A binder for this site has to cover exposed aromatic and aliphatic side chains while accommodating the lysines, arginines and glutamates around them. The surface, made of both helices and strands, belongs to a RelE/ParE family toxin from a type II toxin-antitoxin system of Enterobacteriaceae. None of the binders here was made or assayed, so all structures and binding effects are predictions.

Target sequence: MEMRWTKRAYKQLGAIPESDRLTIYKKVAALATEDASLDIVKLAGLKPRYRLRVGSYRVIYERVAGVPVVCLILEVKRRTTTTYLN

The starting design, a helical minibinder of 72 residues: DEDLKALIMMARIAAKHLAEEPSPKDIKIELIRALGMLQRYAKAYRGDPKLKAEGEEAIKEAEEILEKYKNQ

Backbone model:
Amino acid sequence: MEMRWTKRAYKQLGAIPESDRLTIYKKVAALATEDASLDIVKLAGLKPRYRLRVGSYRVIYERVAGVPVVCLILEVKRRTTTTYLN
Amino acid sequence: DEDLKALIMMARIAAKHLAEEPSPKDIKIELIRALGMLQRYAKAYRGDPKLKAEGEEAIKEAEEILEKYKNQ
Repeated sequence: MEMRWTKRAYKQLGAIPESDRLTIYKKVAALATEDASLDIVKLAGLKPRYRLRVGSYRVIYERVAGVPVVCLILEVKRRTTTTYLN
Repeated sequence: DEDLKALIMMARIAAKHLAEEPSPKDIKIELIRALGMLQRYAKAYRGDPKLKAEGEEAIKEAEEILEKYKNQ
């Protein structure tokens, strides 16, 4: 499995504090080993896209079929769980 | 050692993509940030000397790529 990050994902990652970035790096690295402890949800749609939860962040990625299979990191977003959405 | 392994992987991924991608600014920034962490973690790392040496190798590789694209 090969890992790739989109331009958007790199930009979003740059806004994330250092300790949180390291945690994200570790969880994303665990995708390549298919670690069963990862909190992953398959997203609806035509493309094989998934959401990985990393603490207060969500990582959106796509598994691109091929040899090797590519895990393409599309977005890294902070999770918000408040009832007030502005 | 999971921290150091993850930093090595990220620095190598970002360096490879910087060498291949036509739009290097965001990739360069992330490589610089990941490299800074890798340098600190590799310096402080007191475990497996082979892993520490791999970290030092990854630092050198990333620094060479950054220097090549410094003035883009």

In each round a script mutated the incumbent, meaning the best design up to that point.

## Round 1: position 17

Changing histidine 17 to glutamine, in the binder's first helix, made the modelled interaction much stronger. The histidine had rested against target Arg4 and hydrogen bonded to target Tyr10. Glutamine kept both contacts, packed against Tyr10 as well, and added a hydrogen bond to the backbone of target Trp5. Its flexible amide can both donate and accept hydrogen bonds, which probably suited the target's strand better than a rigid ring. Gln17 was carried forward.

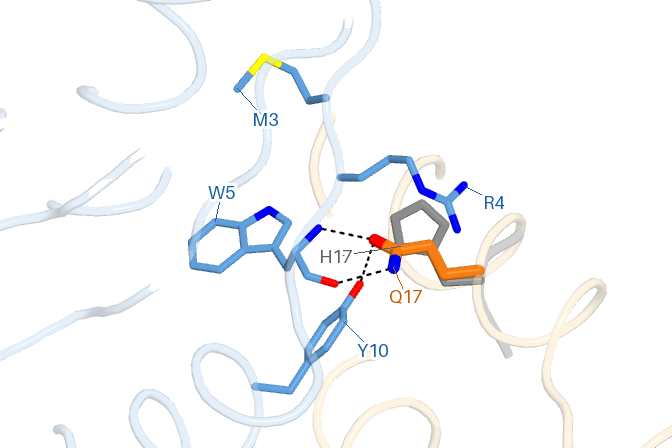
Histidine 17 to glutamine, with the old side chain in gray, the new one in orange, and target Met3, Arg4, Trp5 and Tyr10 in blue. In every panel, a dashed line is a polar contact in that particular model; only those that persist from model to model count as bonds in the text.

## Round 2: position 13

One helical turn away, isoleucine 13 to lysine left the modelled interaction much weaker. Isoleucine had made a nonpolar contact with target Met3. Lysine still lay against Met3, and added a hydrogen bond to its backbone and a salt bridge to target Glu2, so the contacts alone did not explain the loss. Possibly the new bonds could not repay the cost of taking a charge partly out of water. Ile13 stayed.

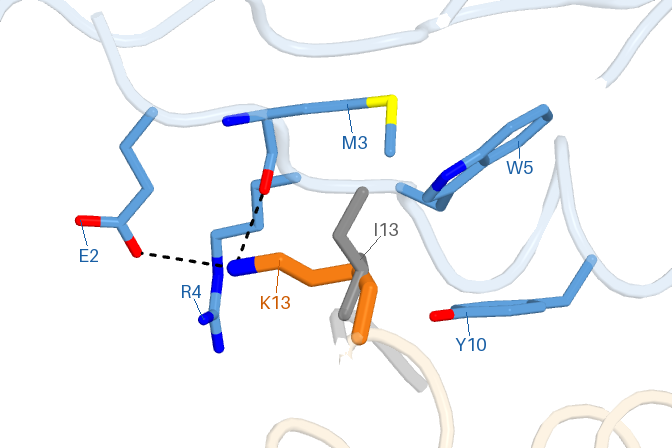
Isoleucine 13 to lysine, beside target Glu2, Met3, Arg4, Trp5 and Tyr10.

## Round 3: position 33

With arginine 33 to glycine, in the second helix, the predicted interaction weakened. Arginine had lain along target Gly14 and Arg21 and hydrogen bonded to the backbone of target Ile16. Glycine removed the like-charge pairing with Arg21 but made no lasting contact of its own, and it may also have loosened the helix. The incumbent was unchanged.

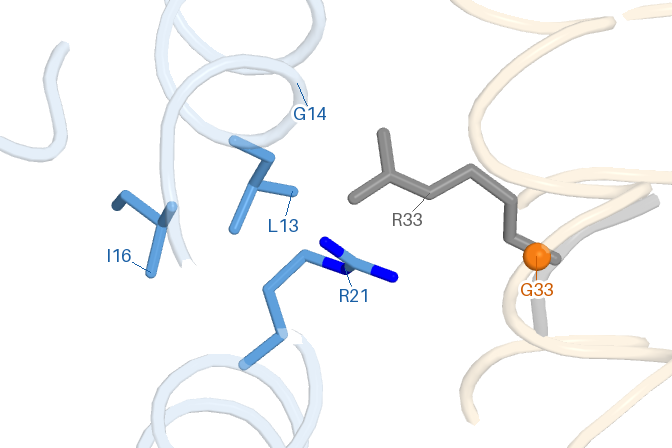
Arginine 33 to glycine, near target Leu13, Gly14, Ile16 and Arg21.

## Round 4: positions 2 and 6

Glutamate 2 to valine and alanine 6 to methionine came together, and the modelled interaction became much weaker. Valine lost a marginal contact with target Lys26. Alanine had sat against target Tyr25 and Lys26, and methionine extended that footprint to target Leu22 and Ala29.

Other contacts shifted too. Binder Met10 traded target Trp5 for Val28 and Ala29, binder Leu7 left target Leu22, and binder Glu30 lost a salt bridge to target Arg21. The bulkier residue may have displaced the helix, though neither mutation was tried alone. Both were dropped.

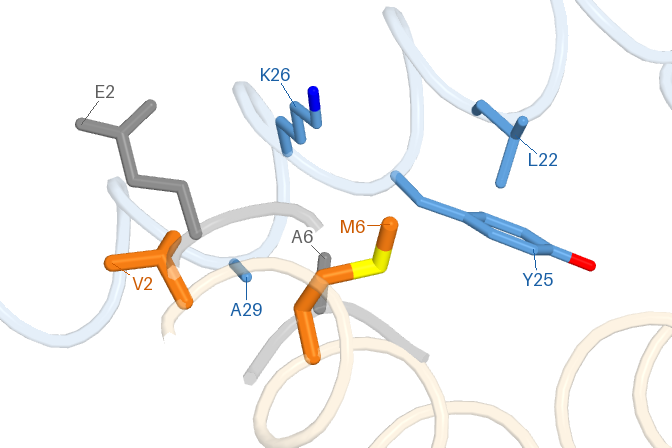
Alanine 6 to methionine and glutamate 2 to valine, with target Leu22, Tyr25, Lys26 and Ala29.

## Round 5: position 26

Mutating aspartate 26 to tyrosine, early in the second helix, strengthened the modelled interaction. Both residues contacted target Tyr10 and Lys11, so the gain presumably came from the quality of the packing. An aromatic ring offers a neighbouring ring and a lysine's carbon chain more nonpolar surface than a short carboxylate does. Tyr26 joined the incumbent.

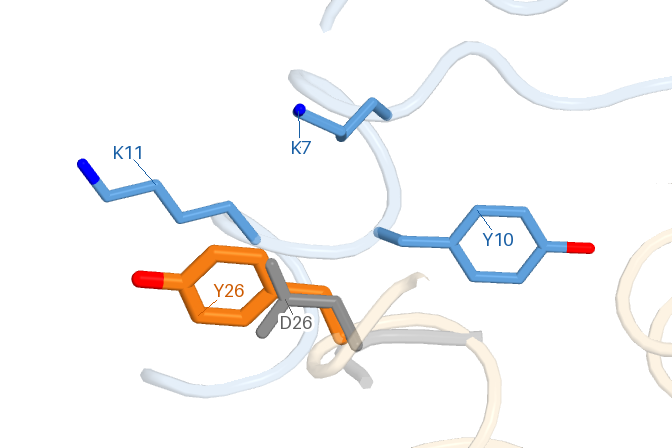
Aspartate 26 to tyrosine, alongside target Lys7, Tyr10 and Lys11.

## Round 6: position 27

Next door, isoleucine 27 to glycine gave a weaker predicted interaction. Isoleucine had leaned on target Tyr10, which glycine only grazed. Binder Met9, Glu30 and Ala34 also lost contacts with target Met3, Arg21 and Tyr25, respectively, suggesting that the isoleucine helped seat the binder more widely. Ile27 was retained.

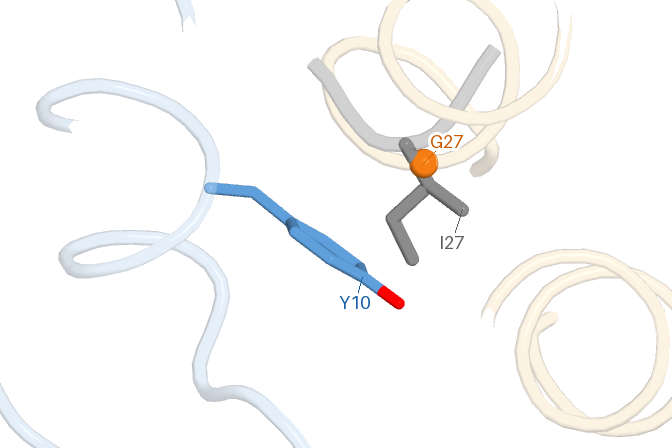
Isoleucine 27 to glycine, next to target Tyr10.

## Round 7: position 40

A charge reversal, arginine 40 to aspartate, weakened the computed interaction. From further along the second helix, arginine had formed a salt bridge with target Glu18. Aspartate, shorter and of the same charge as that glutamate, found no steady partner. Loss of the ion pair was the likely cause, and Arg40 stayed.

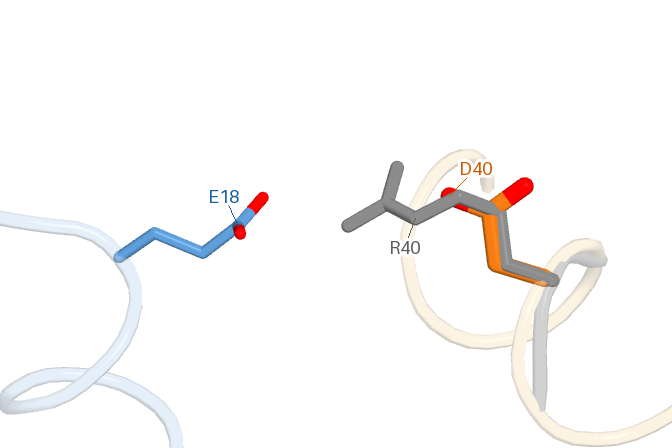
Arginine 40 to aspartate, with target Glu18.

## Round 8: position 6

Alanine 6 to isoleucine made the modelled interaction much weaker. Isoleucine met the same target residues, Tyr25 and Lys26, but binder Ala34 on the other helix lost its contact with Tyr25. Read alongside the methionine variant, this suggested a gap so narrow that extra bulk pushed the surfaces out of register. The incumbent kept Ala6.

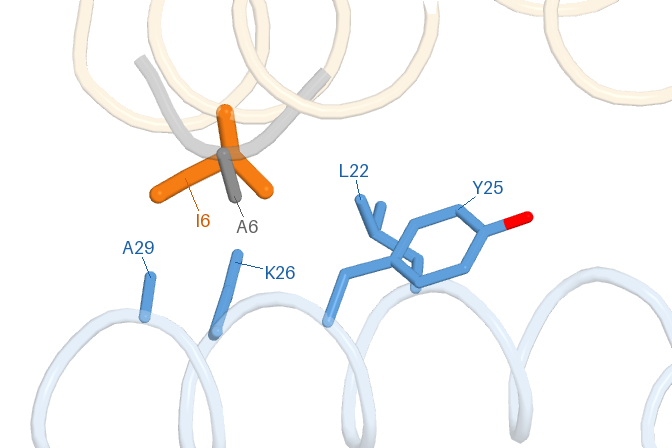
Alanine 6 to isoleucine, among target Leu22, Tyr25, Lys26 and Ala29.

## Round 9: position 13

After the mutation of isoleucine 13 to serine, the predicted interaction was weaker. Serine exchanged the packing against target Met3 for a hydrogen bond to its backbone, while binder Gln17 picked up contact with target Trp5. Lysine and serine had now both made that backbone bond and both fallen short, which pointed to a preference for a nonpolar side chain. Ile13 remained.

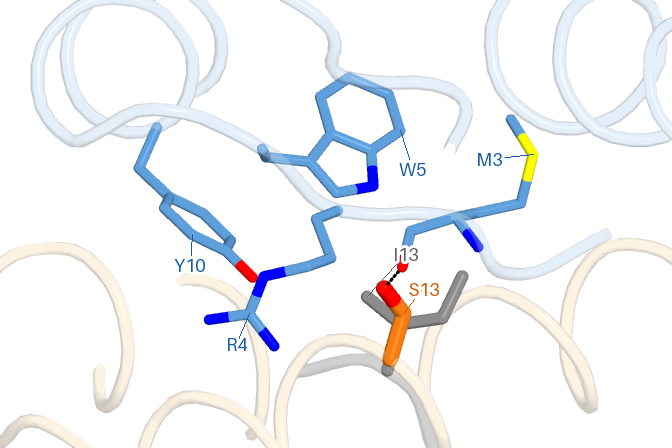
Isoleucine 13 to serine, shown with target Met3, Arg4, Trp5 and Tyr10.

## Round 10: position 41

Tyrosine 41 to leucine weakened the modelled interaction. The tyrosine had reached from the second helix to target Leu22, whereas leucine made no consistent contact with the target. Leucine was chemically a reasonable partner for another leucine, but it was apparently too short to span the distance. The mutation was discarded.

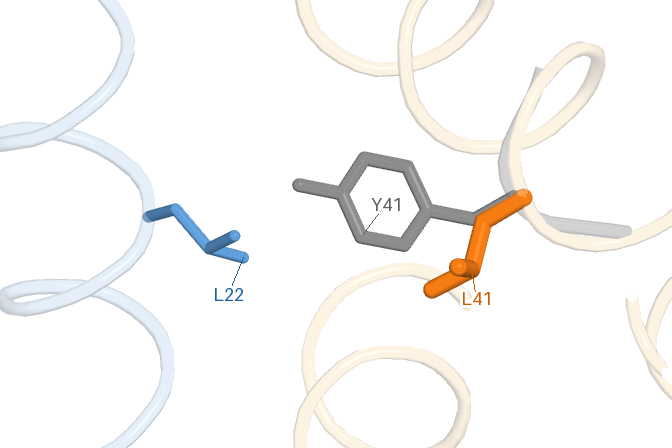
Tyrosine 41 to leucine, near target Leu22.

## Round 11: positions 10 and 33

Pairing methionine 10 to leucine with arginine 33 to phenylalanine produced a much weaker modelled interaction. Leucine still met target Trp5 and Tyr25 but no longer reached target Tyr10. Phenylalanine lay against target Glu18 and Arg21, giving up arginine's packing and backbone hydrogen bond at target Gly14. Elsewhere, binder Ala14 gained contact with Tyr10 and binder Ala34 parted from Tyr25. Either mutation or both could have been responsible, and neither was kept.

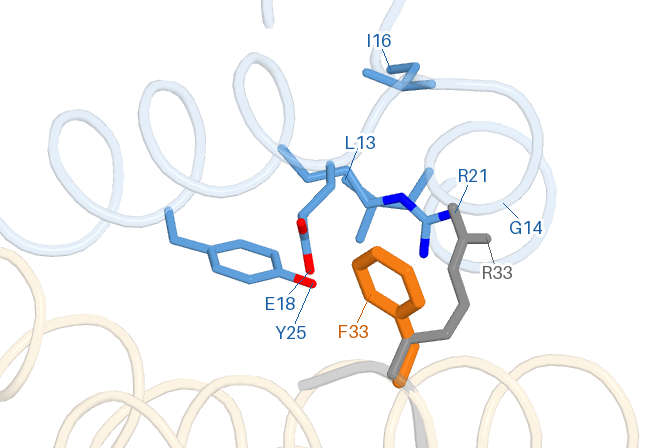
Arginine 33 to phenylalanine, with target Leu13, Gly14, Ile16, Glu18, Arg21 and Tyr25.

## Round 12: position 3

Near the start of the first helix, aspartate 3 to tryptophan greatly weakened the predicted interaction. Aspartate had touched target Leu22 and formed a salt bridge with target Lys26. Tryptophan contacted both but could not pair with the lysine's charge. The lost salt bridge, perhaps with the ring's bulk, seemed to outweigh any added packing. The incumbent stood.

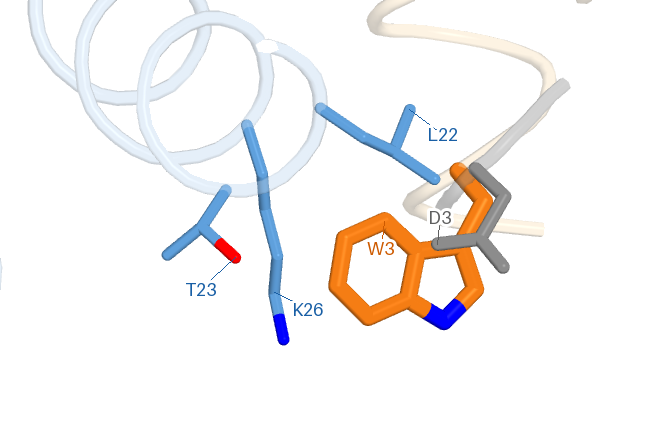
Aspartate 3 to tryptophan, beside target Leu22, Thr23 and Lys26.

## Round 13: positions 3 and 24

Aspartate 3 to glutamate arrived with proline 24 to asparagine, and the modelled interaction grew stronger. Glutamate preserved the contact with target Leu22 and the salt bridge to target Lys26, and its longer chain also packed against that lysine. In the binder's loop, asparagine brushed target Lys7, where proline had made no steady contact. Keeping the charge while adding reach was a plausible explanation, but the loop change could also have contributed. Both mutations entered the incumbent.

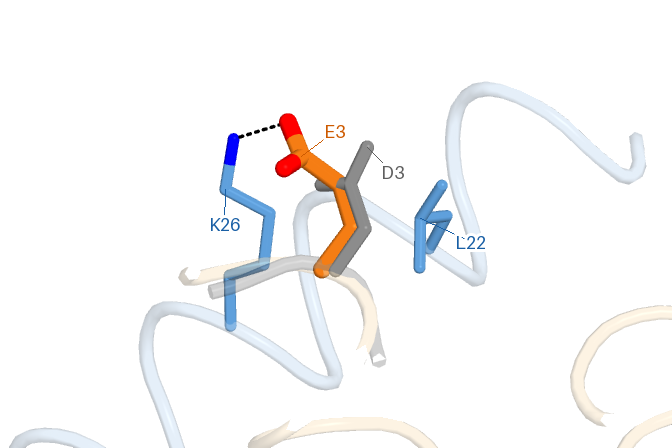
Aspartate 3 to glutamate, with target Leu22 and Lys26.

## Round 14: position 24

Changing asparagine 24 to glutamate left the modelled interaction about the same. Glutamate made fuller contact with target Lys7, but no salt bridge appeared despite the opposite charges. A contact from a loop at the rim may simply have been worth little. Asn24 was kept.

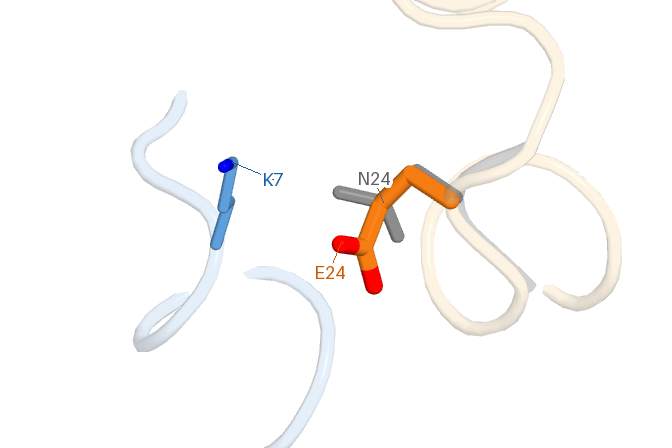
Asparagine 24 to glutamate, next to target Lys7.

## Round 15: position 33

With arginine 33 to glutamate, the predicted interaction held roughly level. Glutamate turned the like-charge pairing with target Arg21 into a salt bridge. However, it lost the packing and backbone hydrogen bond at target Gly14 and sat near the negative charge of target Glu18. These effects probably cancelled, since either charge had an unfavorable neighbour here. Arg33 stayed in the incumbent.

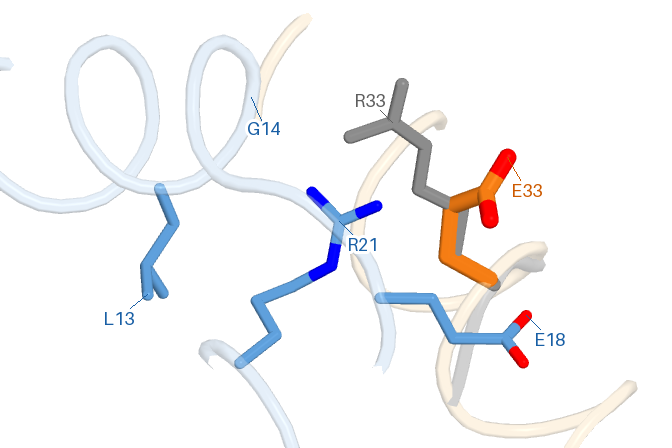
Arginine 33 to glutamate, among target Leu13, Gly14, Glu18 and Arg21.

## Round 16: position 2

Glutamate 2 to tyrosine made no appreciable difference to the modelled interaction. Each side chain only skimmed target Lys26, so the position was probably too peripheral for its chemistry to matter much. The mutation was not adopted.

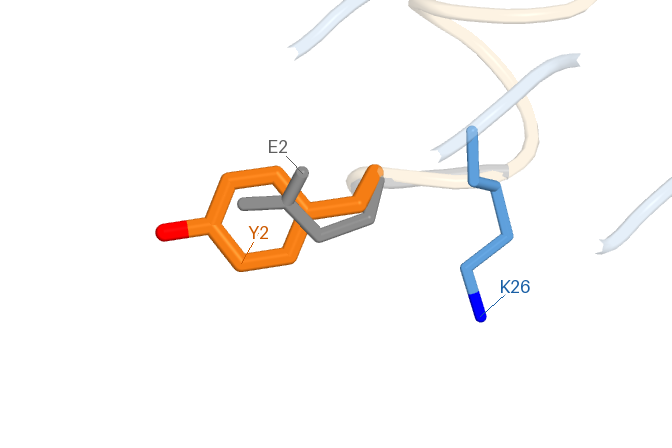
Glutamate 2 to tyrosine, near target Lys26.

## The final design and what the target wants

The best design carried aspartate 3 to glutamate, histidine 17 to glutamine, proline 24 to asparagine and aspartate 26 to tyrosine. Its modelled interaction was much stronger than that of the starting design, and its interface was predicted with confidence.

Final sequence: DEELKALIMMARIAAKQLAEEPSNKYIKIELIRALGMLQRYAKAYRGDPKLKAEGEEAIKEAEEILEKYKNQ

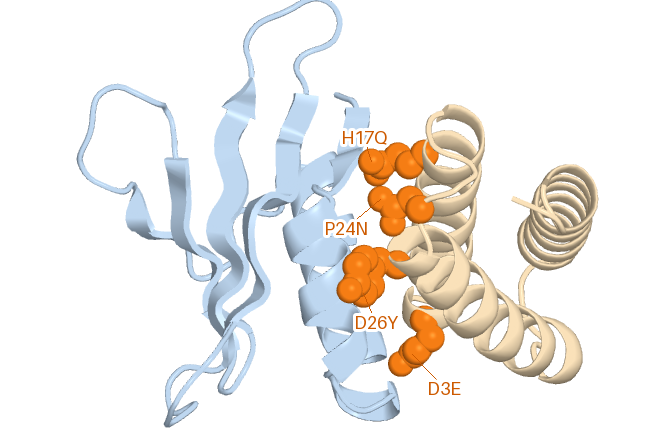
The final complex, with the target in pale blue, the binder in pale orange, and side chains that differ from the start as orange spheres.

The predictions favored a closely fitted nonpolar centre. Binder Ala6, Leu7, Met10, Ala34 and Met37 surrounded target Tyr25, with binder Glu30 hydrogen bonding to it, although only position 6 among these was mutated alone. Around that centre they favored binder Ile13 against target Met3, a long aromatic residue at 41 to reach target Leu22, and binder Tyr26 and Ile27 against target Tyr10.

The preferred polar residues were a glutamine at 17 to engage the backbone of target Trp5, an acid at 3 for target Lys26, and an arginine at 40 for target Glu18. Binder position 33 accepted a long side chain of either charge, and positions 2 and 24 showed some tolerance. The predictions argued against extra bulk at 6, polar residues at 13, glycine at 27 or 33, a shorter side chain at 41, and giving up the salt bridges at 3 and 40.